# A nanobody against a Haloarchaeobius LuxR-family regulator

The starting design is a nanobody that sits against a mostly helical face of its target, a LuxR-family regulatory protein from Haloarchaeobius. All structures here are computed, and each mutation's effect is inferred from predictions rather than measured.

Target: MPATTPFSASRVADVACDRGVDSDRLADALATIHADLAEGGDAVKRHYDDEYDQPWHATEDGLATVLFIGTDVWTQLGERLDLPAELRDAAMAVHAAFARDVMDESVPGSEPLVLPSSRVASLVRAGLSLRQAQVQVLRNEGRSQRAIADALGLDVGTVKTHAYRIDRKVDEARALLAAVDDGED

Starting nanobody: QVQLQESGGGLVQAGGSLRLSCAASGRTNRISNMGWFRQAPGKEREFVAAINPIFGLTNYADSVKGRFTISRDNAKNTVYLQMNSLKPEDTAVYYCAASESYDPDAEYDYWGQGTQVTVSS

Folding the sequences together gives this model.
Amino acid sequence: MPATTPFSASRVADVACDRGVDSDRLADALATIHADLAEGGDAVKRHYDDEYDQPWHATEDGLATVLFIGTDVWTQLGERLDLPAELRDAAMAVHAAFARDVMDESVPGSEPLVLPSSRVASLVRAGLSLRQAQVQVLRNEGRSQRAIADALGLDVGTVKTHAYRIDRKVDEARALLAAVDDGED
Amino acid sequence: QVQLQESGGGLVQAGGSLRLSCAASGRTNRISNMGWFRQAPGKEREFVAAINPIFGLTNYADSVKGRFTISRDNAKNTVYLQMNSLKPEDTAVYYCAASESYDPDAEYDYWGQGTQVTVSS
Repeated sequence: MPATTPFSASRVADVACDRGVDSDRLADALATIHADLAEGGDAVKRHYDDEYDQPWHATEDGLATVLFIGTDVWTQLGERLDLPAELRDAAMAVHAAFARDVMDESVPGSEPLVLPSSRVASLVRAGLSLRQAQVQVLRNEGRSQRAIADALGLDVGTVKTHAYRIDRKVDEARALLAAVDDGED
Repeated sequence: QVQLQESGGGLVQAGGSLRLSCAASGRTNRISNMGWFRQAPGKEREFVAAINPIFGLTNYADSVKGRFTISRDNAKNTVYLQMNSLKPEDTAVYYCAASESYDPDAEYDYWGQGTQVTVSS
């Protein structure tokens, strides 16, 4: 399965090489971090919006957000996910390189964290897989299935399968609501 | 597999201050929210404050904003509730709670036994 993170395979490989870690292990660590934050990223982002009265740096595709956090946060994430320190530090470097590519600014005394956007996180909390949530965000922007496939590194058939499964989940939710409402009478 | 132990409750006069502590033990690395709820006699349990120990993000009930401060000491796996400008209506049993969900509105999985706070007129 193609990676669900916004990081390119070449970026991951370059950082892994520079830091002497296995590239597949780094890719797995990055995916684990991103998926874990999919459940909570909306709450985290709302807090920063409320505290700082600004949107933090959403990517153009609407799939990720870049926040600047304290180094202690990375330590805590590594502990939460049982990540070896070398993989945690390599993952931090991948996030930093990504932030430099999409932004010209940094916040002194902080580290960037790339997490799923609020739109992706909301769909995951509603019951979509992380990949399905990404497909649905791009569908909501009006992108064609081919454009979605290109943006996510998938073939069009895979995008069609995700779209079908999303639509089934929506139909099931509508049926559940109808059944519960009928039972109340 | 997580145990929560509250301390610091007691009797205090209105306008006074009290600091509650909640120490977490066991497998604590998965905790994404810790917080405080309170229940007065004959009333429903209500949310007071929560902190995400990973991000340090805080949330407060409107009734305590500006008077209560939640904080953490990750080295001790402990969360504190500093309660200032206490009012008789703050009288309740205060329960520490923890969740593995990042969402402070999600159900809390772990609960302490509670500590009594009594604010006299």

Residues are numbered sequentially along each chain, without an antibody numbering scheme. The nanobody's CDR1 loop meets target E79, R80 and D82, its CDR2 covers a largely hydrophobic patch around target V44 and V73, and its CDR3 reaches target D36. Each mutant alters the nanobody and is compared with the parent sequence, the best design so far.

## 1. What does I54H do in CDR2?

It is predicted to destabilize the complex severely. Isoleucine lies against target Q76, L77 and R80, while the histidine mutant has no reliable pose. A polar ring is probably a poor substitute for a branched hydrocarbon here.

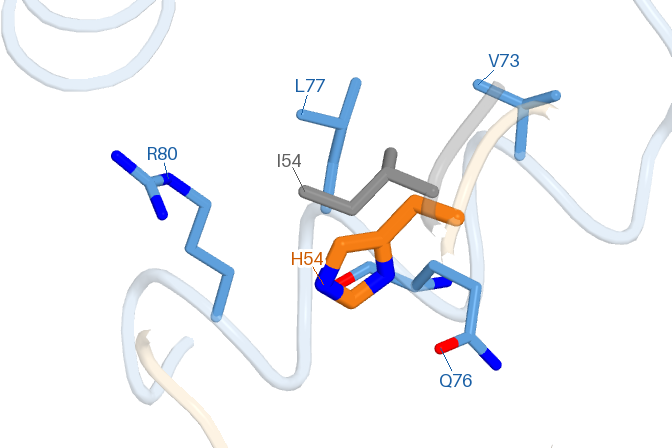
I54H laid onto the parent's pose near target Q76, L77 and R80, with the old side chain gray, the new one orange and target residues blue. Each close-up shows one of several predicted models, with close polar atoms joined by dashes; the discussion ignores those that don't recur across predictions.

## 2. How does N29L fare in CDR1?

A large loss of stability is predicted. Asparagine hydrogen-bonds to the backbone of target E79 and R80. Leucine's side chain cannot do this, which may be why the mutant cannot be placed with confidence.

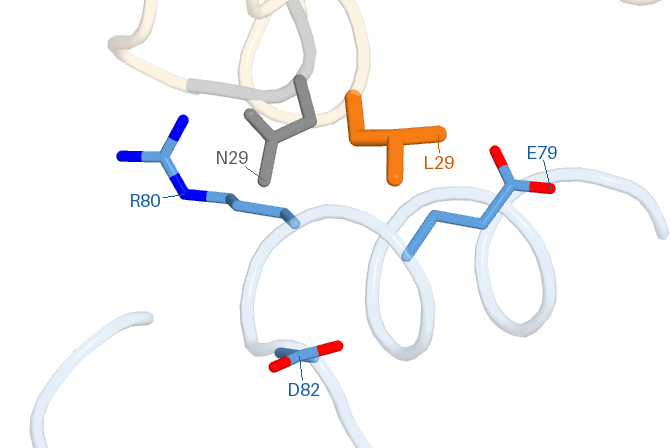
N29L beside target E79, R80 and D82.

## 3. What follows from I54Y/F55Q in CDR2?

The pair is predicted to be strongly destabilizing. Besides adding bulk at 54, it puts a polar amide where phenylalanine touches target L37, V44, I69, V73 and L113. No dependable pose emerges, and either mutation could be responsible.

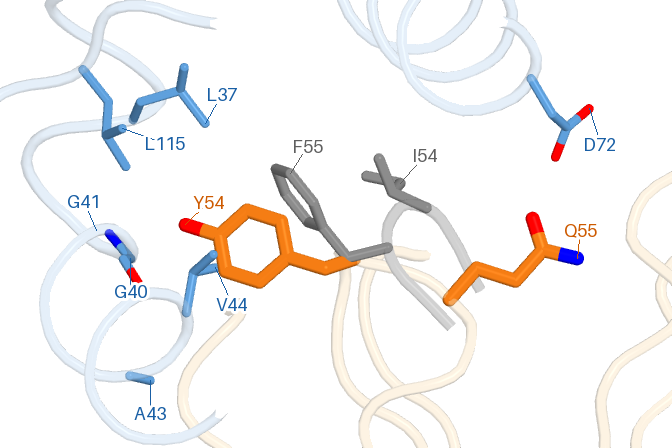
I54Y/F55Q laid onto the parent's pose near target L37, V44 and D72.

## 4. What is the effect of Y102F in CDR3?

The complex is predicted to become much less stable. Tyrosine hydrogen-bonds to target D36 and R80 and rests on G40. Phenylalanine keeps the ring without the hydroxyl, and the pose becomes uncertain, suggesting that this particular ring benefits from a polar anchor.

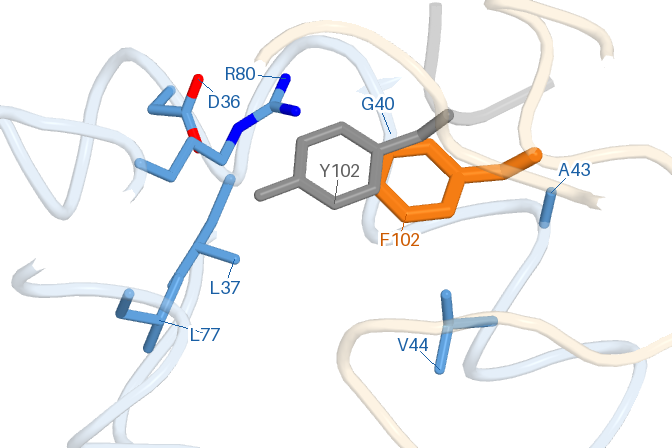
Y102F among target D36, G40 and R80.

## 5. What about S32G/L57R, across CDR1 and CDR2?

Together they are predicted to destabilize the complex greatly. Glycine cannot supply serine's hydrogen bond to target R80, and arginine brings charge where leucine lies on target V44, H47 and Y48. The mutant lacks a trustworthy pose, and the two effects cannot be separated.

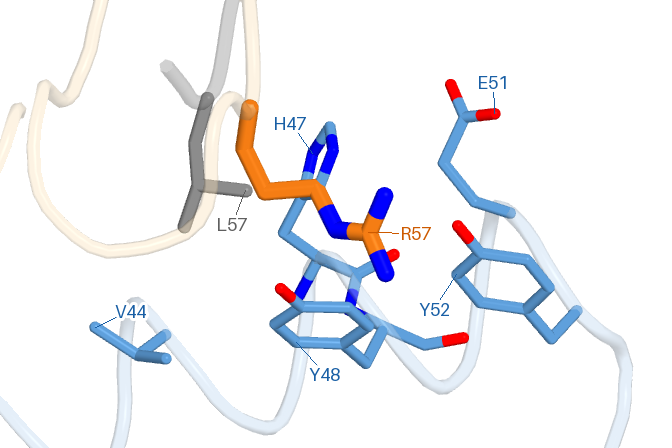
L57R laid onto the parent's pose near target V44, H47 and Y48.

## 6. How does the complex respond to N29D/F55W?

Predicted stability falls sharply. Aspartate gives up the amide that donates hydrogen bonds to the target backbone, while tryptophan may crowd the hydrophobic patch around target V73. Both explanations are tentative, since no convincing pose is found.

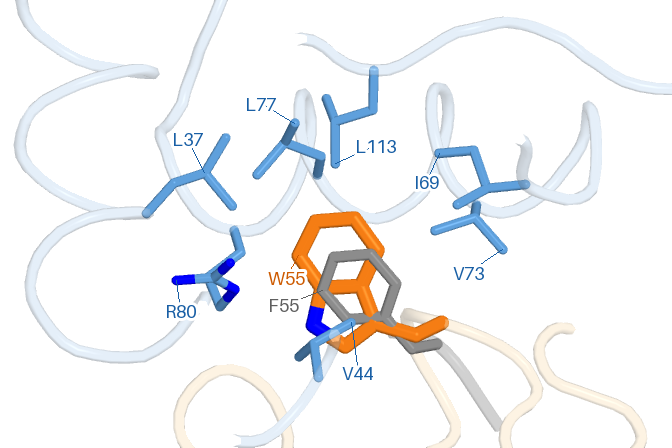
F55W among target L37, V44, I69 and V73.

## 7. What does L57Y do in CDR2?

This mutation is predicted to stabilize the complex, and the mutant becomes the parent sequence. Tyrosine keeps leucine's contacts with target V44 and H47 but loses Y48. A flat ring may fit that surface better, though the contacts alone do not explain the gain.

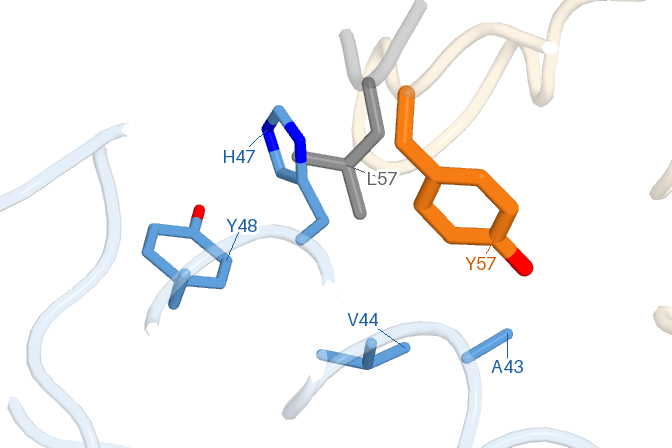
L57Y beside target V44, H47 and Y48.

## 8. How does Y102N compare?

It is predicted to destabilize the complex substantially. Asparagine hydrogen-bonds to target D36, including its backbone, but gives up tyrosine's packing against E39, G40 and R80. Nanobody I54 also leaves target L77. New polar contacts elsewhere, including a salt bridge from nanobody R30 to target D82, apparently cannot replace the lost packing.

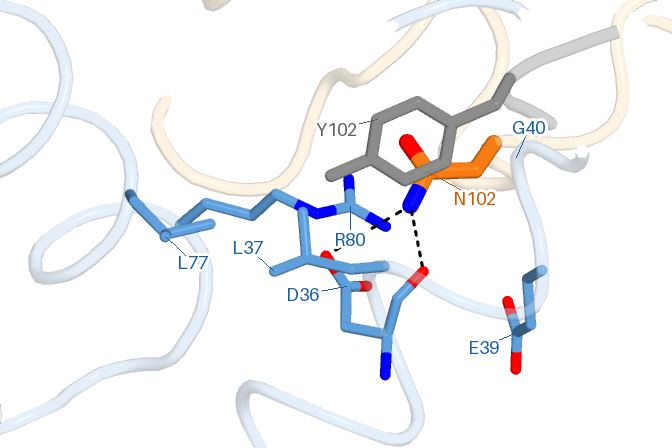
Y102N near target D36, E39, G40 and R80.

## 9. What comes of F55Y/Y57H?

The prediction is a far less stable complex. One mutation adds a hydroxyl among target L37, V44 and V73, and the other puts a smaller, more polar ring by target H47. Either might disturb CDR2's packing, but the pose is too uncertain to tell.

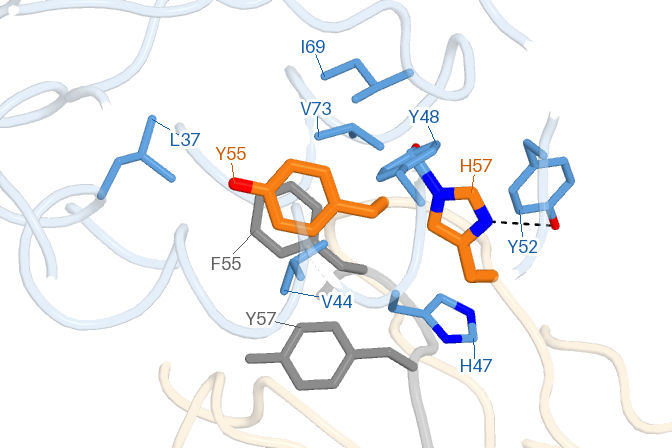
F55Y/Y57H near target L37, V44, H47 and V73.

## 10. What happens with P53L in CDR2?

A more stable complex is predicted, so P53L joins the parent sequence. Both proline and leucine only graze target Q76, but nanobody D103 gains a salt bridge to target R46. The benefit may be indirect, perhaps because removing proline lets the loop settle differently.

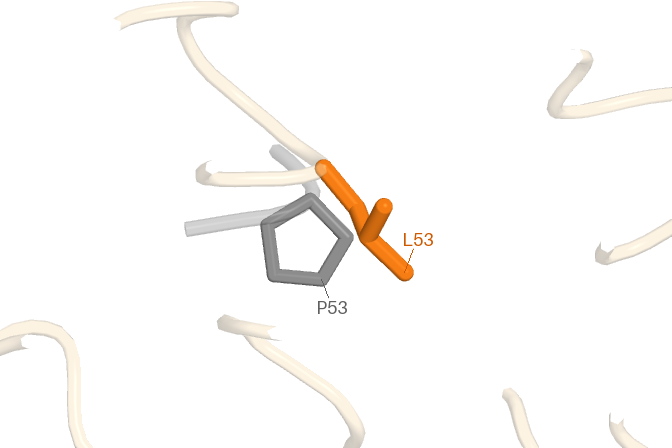
P53L, with no target residue close enough to be drawn.

## 11. What is the result of F55A?

Alanine is predicted to destabilize the complex heavily, and no reliable pose remains. Its methyl group cannot span target L37, V44, I69, V73 and L113 as phenylalanine does. This single mutation suggests that filling the patch is central to the interface.

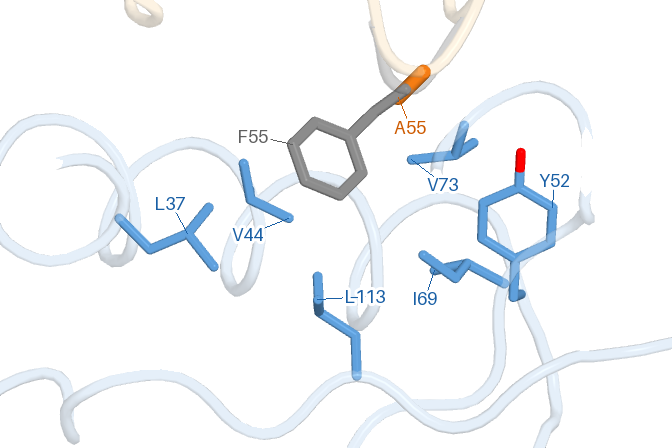
F55A facing target L37, V44, I69, V73 and L113.

## 12. How does Y57D fare?

A steep drop in stability is predicted. Aspartate still touches target H47 but loses V44, while nanobody F55 loses target I69 and the salt bridge from nanobody D103 to target R46 disappears. A short, charged side chain seems ill suited to covering this partly hydrophobic surface.

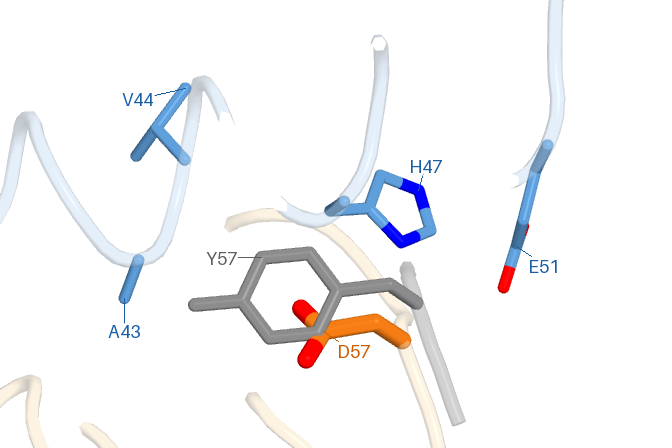
Y57D near target V44, H47 and E51.

## 13. What does S32A/T58L do across CDR1 and CDR2?

The pair is predicted to stabilize the complex, and both mutations carry forward. Alanine gives up serine's hydrogen bond to target R80, and position 58 only brushes target E51 before and after. The nanobody's framework also loses contacts with target D72 and Q76. These changes do not explain the improvement, and neither mutation can be credited alone.

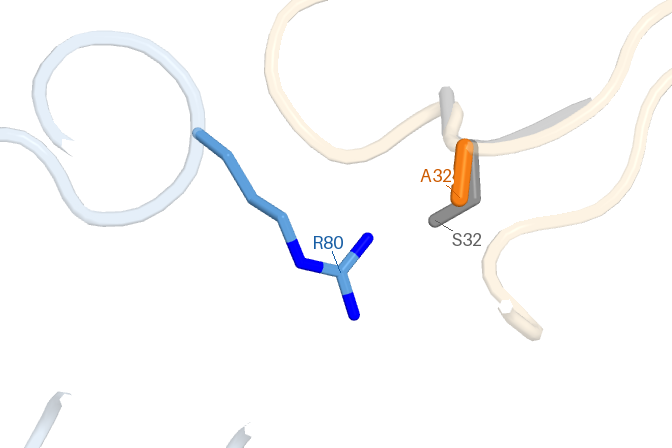
S32A beside target R80.

## 14. What follows from L53A/Y102R?

Strong destabilization is predicted. Position 53 stays at the margin, near target Q76. Arginine at 102 forms a salt bridge with target D36 but loses tyrosine's packing on G40 and V44 and approaches the like-charged R80. Nanobody R30 meanwhile loses its own bridge to D36. Repulsion and competition are plausible causes, though L53A may contribute.

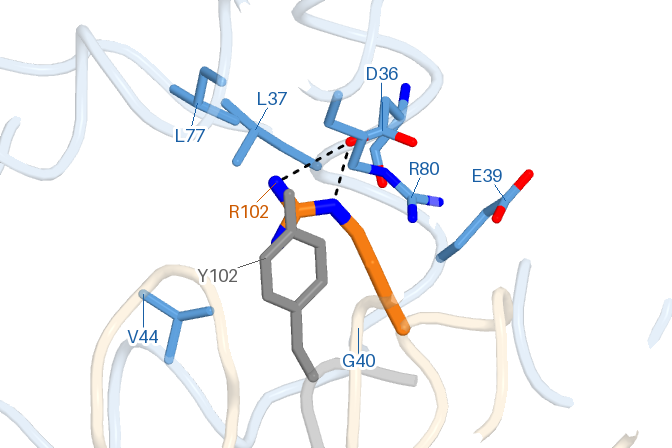
Y102R among target D36, L37, E39 and R80.

## 15. What about Y57F/Y102I, across CDR2 and CDR3?

This combination is predicted to stabilize the complex and becomes the parent sequence. Phenylalanine keeps target V44 and H47 and adds Y48, E51 and Y52. Isoleucine loses tyrosine's hydrogen bonds and lies against target D36, L37 and E39, while nanobody residues 103 to 105 settle onto target G40 and A43. Broader packing may outweigh the lost bonds, but neither mutation is tested alone.

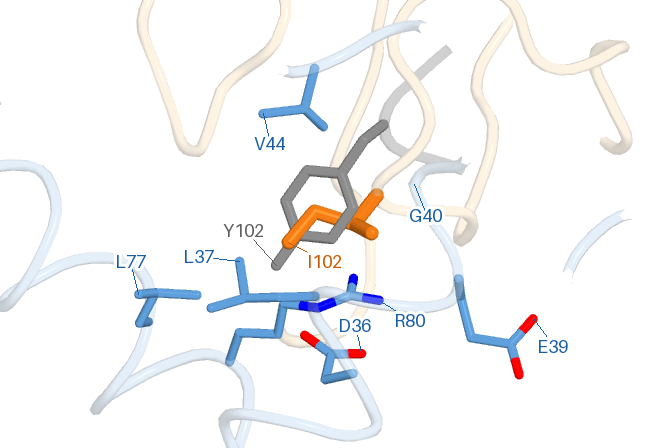
Y102I near target D36, L37, E39 and G40.

## 16. What is the effect of L58V?

Predicted stability is essentially unchanged, and the parent sequence stays. Both residues hydrogen-bond to target E51 through their own backbone, which probably makes the side chain less important. Nanobody I102 loses contact with target E39 at no evident cost.

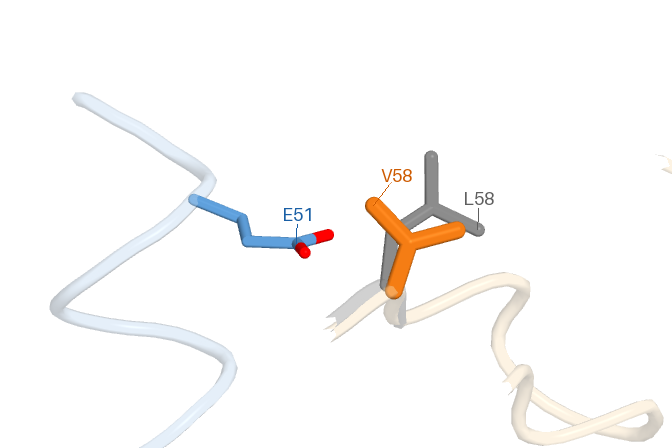
L58V beside target E51.

## The resulting design and what the target favors

The best design is mutant 15, carrying S32A/P53L/L57F/T58L/Y102I relative to the start. Its complex is predicted to be far more stable than the starting one, with a confidently modelled interface.

Final nanobody: QVQLQESGGGLVQAGGSLRLSCAASGRTNRIANMGWFRQAPGKEREFVAAINLIFGFLNYADSVKGRFTISRDNAKNTVYLQMNSLKPEDTAVYYCAASESIDPDAEYDYWGQGTQVTVSS

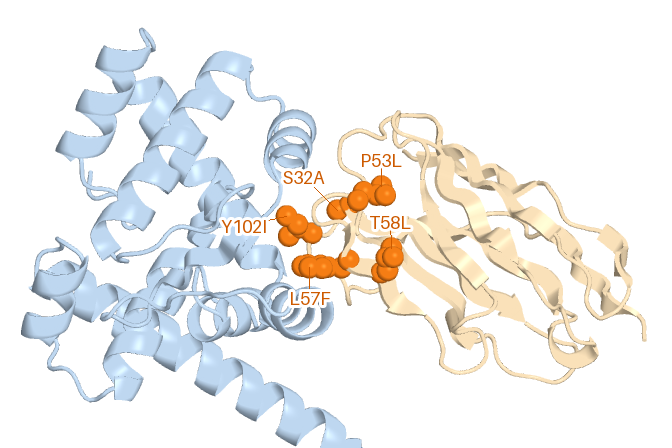
The whole final complex, with the target pale blue, the nanobody pale orange and side chains that differ from the start as orange spheres.

The predictions favor a hydrophobic CDR2: isoleucine at 54 against target Q76, L77 and R80, phenylalanine at 55 across the patch around target V73, and an aromatic ring at 57 along target V44 and H47. Leucine is favored over proline at 53, while leucine and valine serve about equally at 58.

In CDR3, position 102 accepts a hydrogen-bonding tyrosine or, alongside nanobody F57, an isoleucine. Salt bridges surround this core in the final model, joining nanobody R30, D103 and D105 to target D36, R125 and R46 respectively, though none of these residues is mutated to test its role.

The predictions argue against histidine at 54, alanine at 55, aspartate at 57, phenylalanine or asparagine at 102, and leucine in place of nanobody N29. On this target, they discourage trading away close packing for extra polar contacts.